User: The target is a PepSY domain-containing protein from Pseudomonadota: MHKTKTLLLTGILSLFSTAAFASPVPSEIYKPIGARTVKAHHQGSGEFEYEADLPSKRISIPSLAEKVIAYARSHGFQIVESKIKHDDADLKFKRGNQELDVSIEDKGHRIEYKADLDLDNH

The starting minibinder, 90 residues long, is: QEAAAAELERRALELAREDRNLQVSVRFIPATPNGPPFFRLDVYPADDDGKDGVIYLIAYNPDKIRAILANLKGKSPEEIERVVEEELAR

Predicted complex (target, then binder):
């Protein structure tokens, strides 16, 4: 008497795996509204790299930096020594052993937004 | 800490009044449920609309701010950036 219930177990596993691959960007990373994602992937042990582009006229770099700061603080990150210029921002954050670095650069016709999140050093 | 913040905010205001080529201010950002406190230091040439200015966000360390403010008078924009970055690296 052969049992056909093995197919049900395979189907359940597929459902759980599909959700895990659909949206890999960690919630700790602020995603600017209207940004076009260029890169979003893991970089080994707990590190994630996110890169996106924005139209240069959408928002000023100081204004975008302030939004990033507020967002990172809402996730428990402490700002460390950081710099904001009219056309360039370098924002650094720590949460225990975890690090978040955000770089914003005006490339003329676009704003380049980069975030590097390191949640664990193992 | 609030007393140190008020002192540093006043020192920045006094420096800005004494050096007419410099716009400088210090603002203490208090702790919130969202994160610990920090200082904001705004620096730019007095006759600029802020495009050549720099905002430094410094963790809660009033001694760094005090050292920076003591070394800004009479400095060019390039020298100011160097003073701040060297003090932050200490």
């Amino acid at each position: 008497m052969h049992k056909t219930k093995t197919l049900l177990l395979t189907g359940i596993l597929s459902l759980f795996s599909t959700a895990a691959f659909a949206s890999p960007v960690p919630s700790e990373i602020y995603k600017p509204i209207g940004a076009r994602t260029v890169k979003a992937h893991h970089q080994g042990s707990g590190e994630f790299e996110y890169e996106a582009d924005l139209p240069s006229k959408r928002i000023s770099i100081p204004s975008l930096a302030e939004k990033v700061i507020a967002y990172a603080r809402s996730h428990g990150f402490q700002i460390v020594e950081s710099k904001i210029k009219h056309d360039d921002a370098d924002l650094k954050f720590k949460r225990g052993n975890q690090e978040l670095d955000v770089s914003i650069e005006d490339k003329g016709h676009r704003i380049e937004y980069k975030a590097d999140l390191d949640l664990d050093n193992h | 800490q609030e007393a140190a913040a008020a002192e540093l905010e006043r020192r920045a205001l006094e420096l800005a009044r004494e050096d007419r080529n410099l716009q400088v201010s210090v603002r203490f950002i208090p702790a919130t449920p969202n994160g610990p406190p920090f200082f904001r230091l705004d620096v730019y040439p007095a006759d600029d609309d802020g495009k050549d200015g720099v905002i430094y966000l410094i963790a809660y360390n009033p001694d760094k701010i005090r050292a920076i403010l003591a070394n800004l008078k009479g400095k060019s924009p390039e020298e100011i950036e160097r003073v701040v970055e060297e003090e932050l690296a200490r």

Where do they meet?

Advisor: Binder strand 3 pairs with the target strand around S82 and I84, while a binder loop and strand 2 lie against the target helix bearing R73. Binder helix 3 forms salt bridges to target K83. All structures and outcomes here are computed predictions, not measurements.

User: Binder L57, in strand 3, touches target I69, I79, S82 and I84. Would L57->R make the complex more or less stable?

Advisor: Much less stable, by prediction. No reliable binding pose emerges, probably because a charge is costly to bury among isoleucines. The starting design remains the incumbent, the best so far.

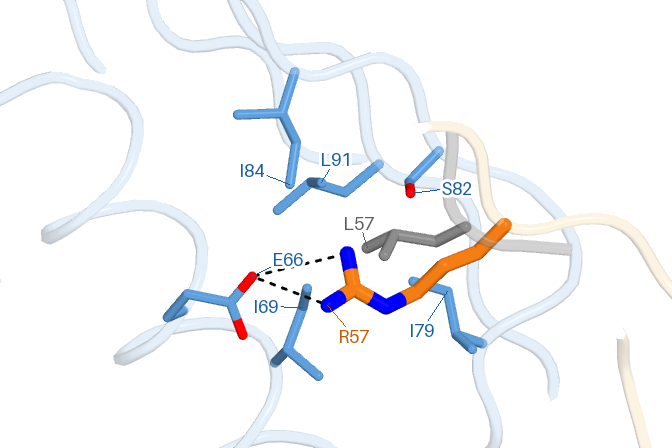
L57->R, with the old side chain gray, the new one orange, and target residues including I69, I79 and I84 blue. The close-ups each come from a single predicted structure, whose polar contacts are dashed; the text follows the consensus of the predictions, so the two can differ.

User: Binder F38, in strand 2, rests on target R73 and I79. Briefly: F38->I and binding?

Advisor: Predicted to impair it. Isoleucine only grazes I79, and binder G35 loses its backbone hydrogen bond to R73. The shorter side chain may lack reach in this setting.

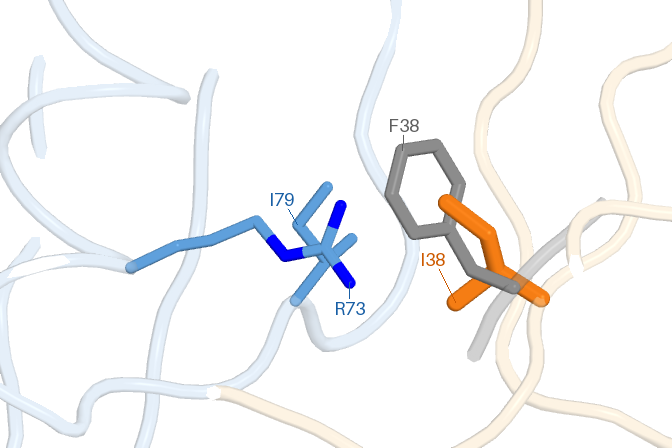
F38->I beside target R73 and I79.

User: At that same position, is the F38->L mutant stronger or weaker than the incumbent?

Advisor: Far weaker, as modelled. Leucine still meets target R73 and I79, and although binder L57 stops packing against target S82, the contacts don't explain so large a drop.

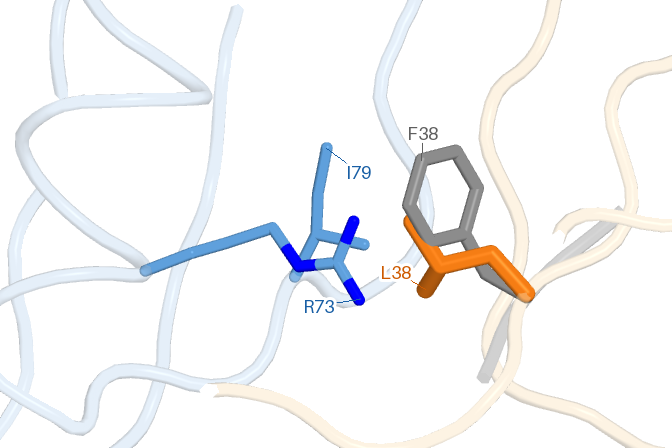
F38->L beside target R73 and I79.

User: Binder A59, in strand 3, brushes target Q78 and I79. Should we expect A59->P to improve the binder?

Advisor: Yes, improvement is expected, and this becomes the incumbent. Proline settles against target V80 and E81, and its ring may also steady the backbone.

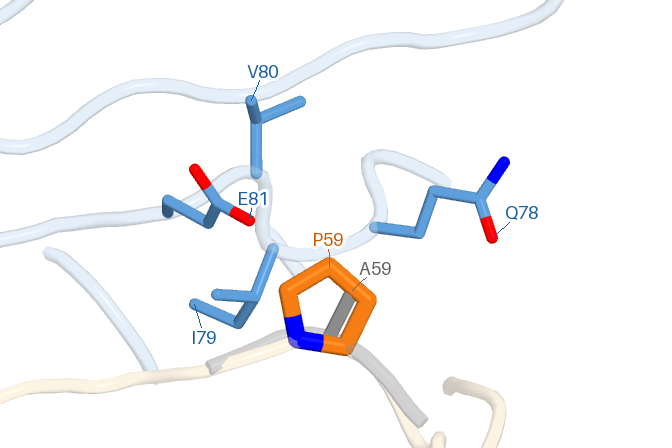
A59->P with target Q78, I79, V80 and E81.

User: Binder loop residue G35 grazes target R73, L57 sits among the target isoleucines, and L88 in helix 3 touches target E81. Is binding impaired by G35->Y, L57->H and L88->N together?

Advisor: Yes, severely, in the prediction. Tyrosine reaches target R73, F77 and Q78, histidine hydrogen-bonds to E66 and S82 but leaves I84, and asparagine makes only faint contact. Lost nonpolar packing may outweigh the new bonds, but no single change can be blamed.

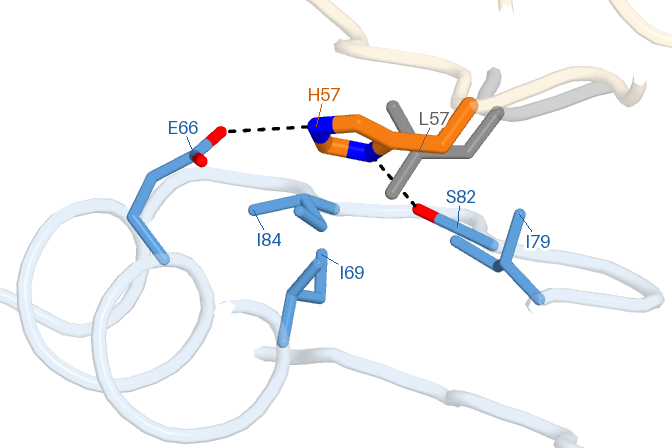
L57->H with target E66, I69, I79, S82 and I84.

User: Binder F38 touches target R73 and I79. Binder E81 forms salt bridges with target K83 and K85, and binder E85 with K83. Would F38->S, E81->R and E85->R make the complex more or less stable?

Advisor: The prediction is far less stable, with no dependable pose. Losing the ring and placing arginines opposite lysines could both contribute.

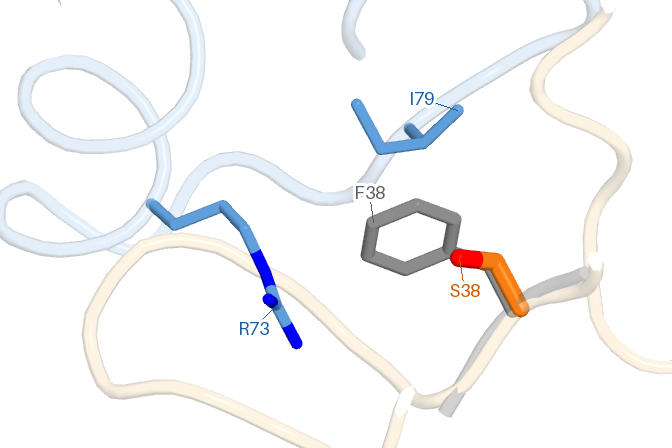
F38->S laid onto the earlier design's pose, near target R73 and I79.

User: Back to binder L57, against the target isoleucines and S82. Briefly: L57->F and binding?

Advisor: No real effect is predicted, so leucine stays. Phenylalanine keeps all three isoleucines and a backbone bond to S82, suggesting there is room for a ring, though binder F38 loses target I79.

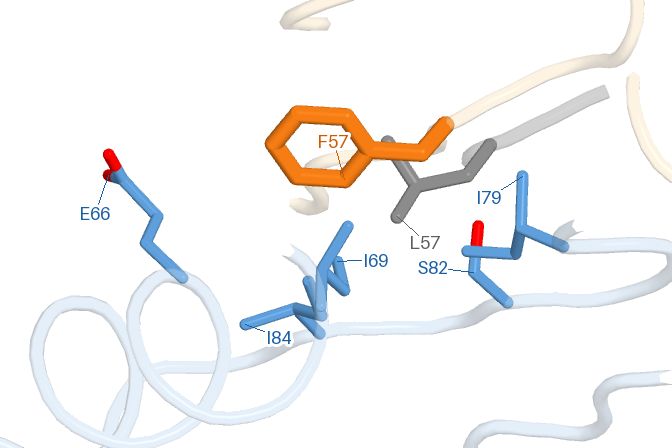
L57->F with target I69, I79, S82 and I84.

User: With binder G35 skimming target R73 and L57 on that same patch, is the G35->A, L57->N mutant stronger or weaker?

Advisor: Stronger, as computed, and both changes carry forward. Alanine rests on R73. Asparagine keeps target I79 and the backbone pairing with S82, and adds a side-chain hydrogen bond to S82. Those gains may offset leaving I69 and I84, but neither change is isolated.

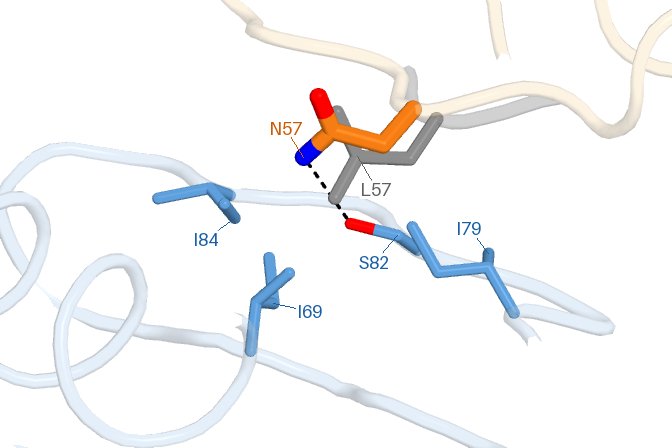
L57->N with target I69, I79, S82 and I84.

User: Binder E14, in helix 1, has no lasting target contact. Loop residue P36 touches target Q78 and bonds through its backbone to R73. Should we expect improvement from E14->A and P36->G?

Advisor: No, expect no meaningful change, so neither is kept. Glycine's backbone bonds to both R73 and Q78, while binder P30 loses its bond to R73, perhaps an even trade.

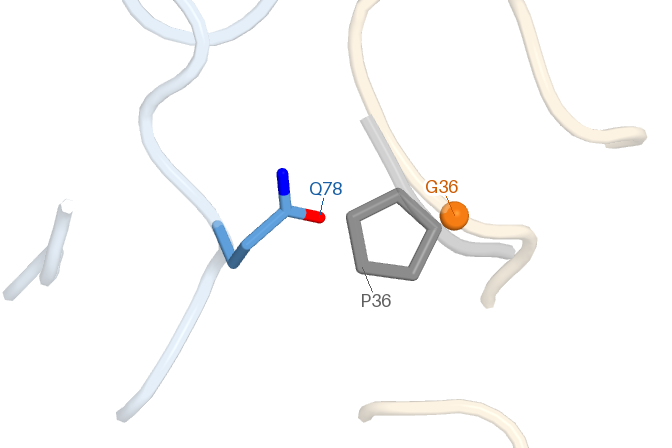
P36->G beside target Q78.

User: Binder T32, in that loop, scarcely reaches target R73. Is binding impaired by T32->W?

Advisor: No, predicted binding is preserved, and the incumbent stands. Tryptophan covers target A70, R73 and S74, but binder N34 lets go of S74, which may cancel the gain.

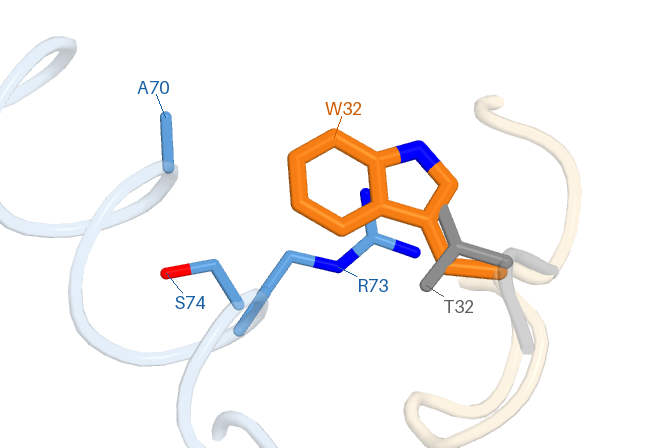
T32->W with target A70, R73 and S74.

User: Binder P36 contacts target R73 and Q78, F38 contacts R73 and I79, and N57 contacts I79 and S82. Would P36->G, F38->I and N57->Y make the complex more or less stable?

Advisor: More stable, by prediction, and all three enter the incumbent. Tyrosine spans target I69, I79 and I84 with a backbone bond to S82, isoleucine meets R73 and I79, and glycine bonds to R73 and Q78. Binder R27 also gains a salt bridge to target E66, and binder I55 reaches target P62. Since F38->I alone hurts the starting design, its effect seems to depend on its neighbours; no one change can take the credit.

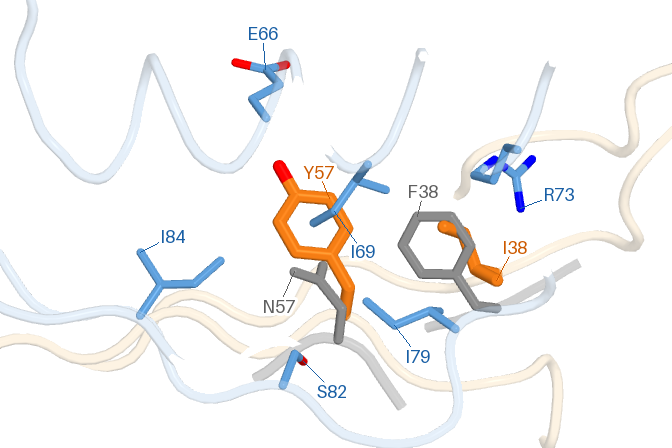
N57->Y and F38->I with target E66, I69, R73, I79, S82 and I84.

User: Binder E14 and loop residue R20 make no regular target contact, while E85 lies against target K83 in a salt bridge. Is the E14->A, R20->P, E85->D mutant stronger or weaker?

Advisor: Neither: it is modelled about on par and isn't adopted. Aspartate retains the salt bridge, so charge may matter more than length here.

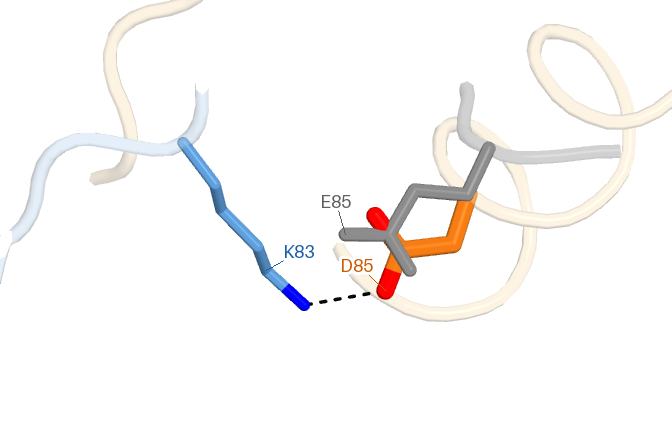
E85->D beside target K83.

User: Binder A16 in helix 1, R20, and Q23 in strand 1 all lack steady target contacts. Should A16->M, R20->P and Q23->R improve the binder?

Advisor: No, expect much the same binding, probably because the replacements don't engage the target either. The incumbent stays.

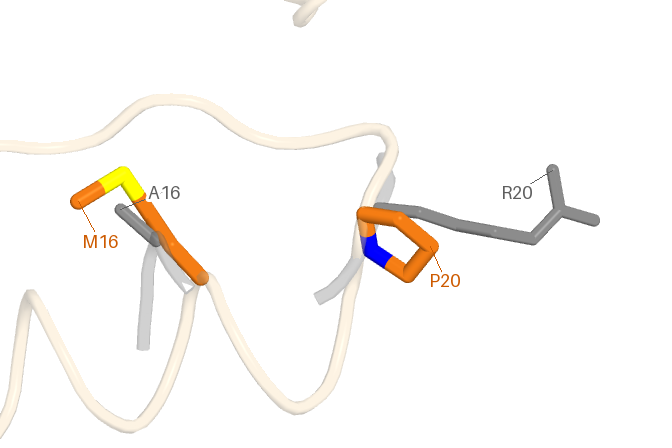
A16->M and R20->P, with no target residue close enough to draw.

User: Binder T32 lightly touches target R73, and P59 now only brushes target I79 and V80. Is binding impaired by T32->W with P59->V?

Advisor: Yes, heavily, according to the prediction, which finds no trustworthy pose. The earlier tolerance of T32->W casts suspicion on losing proline's rigidity, but the incumbent has since changed, so that is uncertain.

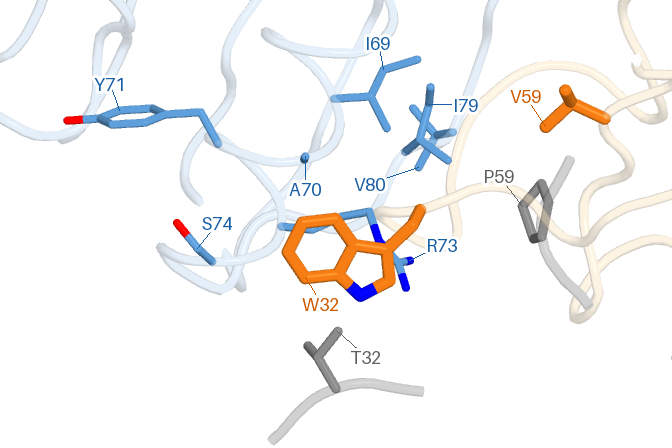
T32->W and P59->V laid onto the earlier design's pose, near target R73, S74, I79 and V80.

User: Binder E2, near the N terminus, and Q23 have no consistent target contact; V54 in strand 3 leans on target K85. Briefly: E2->R, Q23->R, V54->I and binding?

Advisor: No appreciable effect is computed, and none is retained. The arginines stay unengaged, and isoleucine appears to do valine's job against K85.

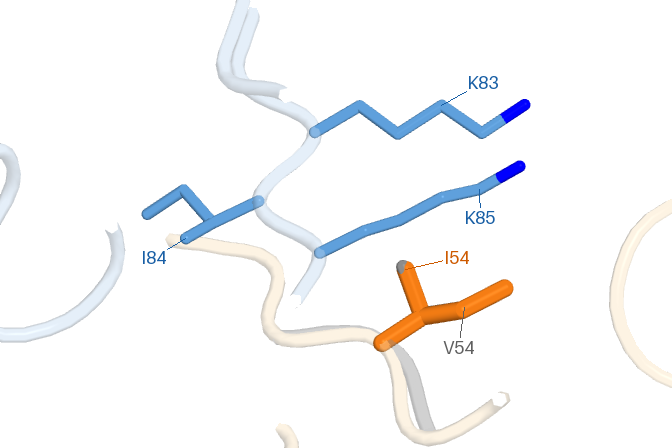
V54->I with target K83, I84 and K85.

User: Binder L8, in helix 1, has no stable target contact, T32 grazes target R73, and G36 bonds to R73 and Q78. Would L8->A, T32->N and G36->P make the complex more or less stable?

Advisor: About equally stable, as predicted, so the incumbent holds. Asparagine still only grazes R73. Proline keeps the R73 bond and swaps the Q78 bond for packing, apparently a comparable arrangement.

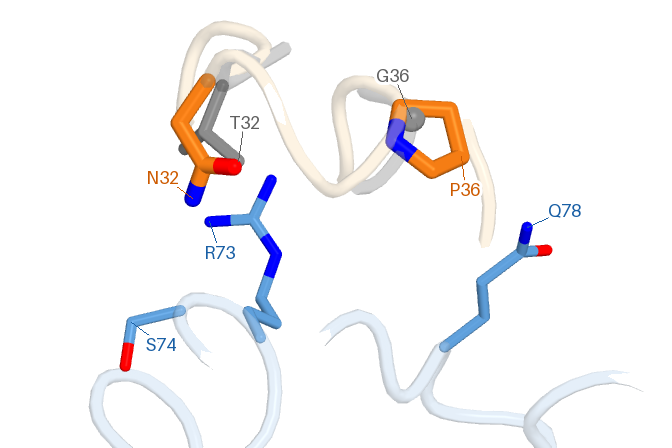
G36->P and T32->N with target R73, S74 and Q78.

User: Binder I29, in strand 1, just reaches target R73, and loop residue K51 touches target H86 and makes a backbone bond to it. Briefly: I29->W, K51->H and binding?

Advisor: Essentially no predicted effect, and neither carries forward. Tryptophan lies across target E66, I69 and R73, but histidine touches H86 without the bond, and binder R27 loses its E66 salt bridge. Gains and losses may balance.

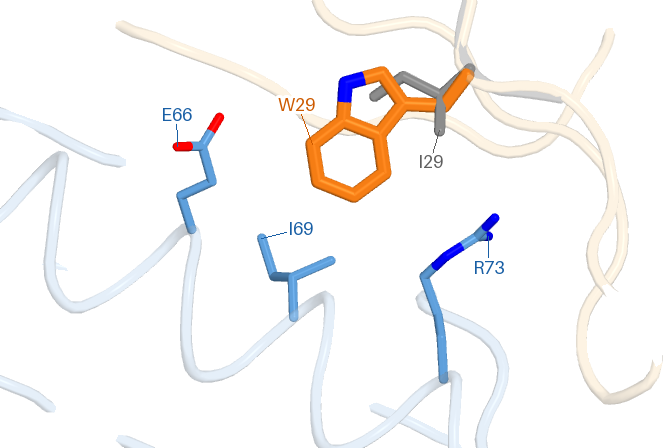
I29->W with target E66, I69 and R73.

User: Binder I38 sits against target R73 and I79. Binder I55, in strand 3, touches target P62 and I84 and pairs with the I84 backbone. Is the I38->P, I55->P mutant stronger or weaker?

Advisor: Far weaker in the prediction, with no convincing pose. Proline lacks the amide hydrogen used in strand pairing, so either change could disrupt the sheet.

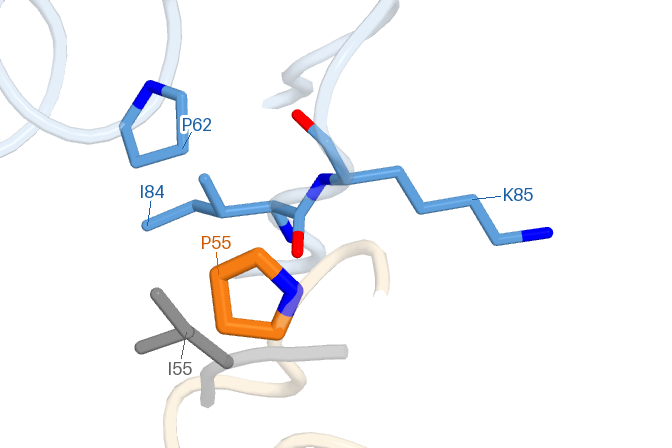
I55->P laid onto the earlier design's pose, near target P62, I84 and K85.

User: Which design comes out best overall?

Advisor: The one carrying G35->A, P36->G, F38->I, L57->Y and A59->P. It has a confidently modelled interface and is predicted to bind far better than the start: QEAAAAELERRALELAREDRNLQVSVRFIPATPNAGPIFRLDVYPADDDGKDGVIYYIPYNPDKIRAILANLKGKSPEEIERVVEEELAR

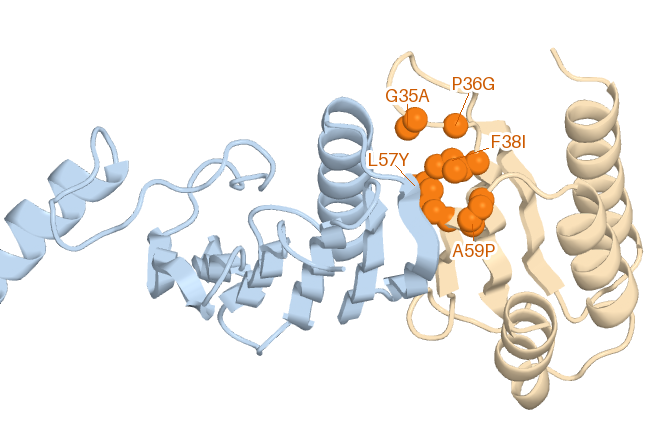
The final complex, with the target pale blue, the binder pale orange, and side chains that differ from the start as orange spheres.

User: What does this target want from a binder?

Advisor: The predictions favor a strand whose positions 55 and 57 make backbone bonds to target I84 and S82. Position 57 suits an uncharged side chain against the target isoleucines: tyrosine in the best design, though leucine, phenylalanine and, alongside A35, asparagine also serve. Proline is favored at 59.

Against target R73 and I79, they favor a hydrophobic residue at 38: phenylalanine at first, or isoleucine when accompanied by G36 and Y57. In the best design, small residues at 35 and 36 lie beside R73, acidic binder residues 81 and 85 pair with the target lysines, and binder R27 and R40 pair with target E66.

They disfavor arginine at 57 and leucine at 38. On the evidence of combined changes only, they also warn against reversing the helix 3 charges, putting proline at 38 and 55, or combining Y35, H57 and N88. Extra tryptophan contacts on the target helix and changes away from the interface bring no predicted gain.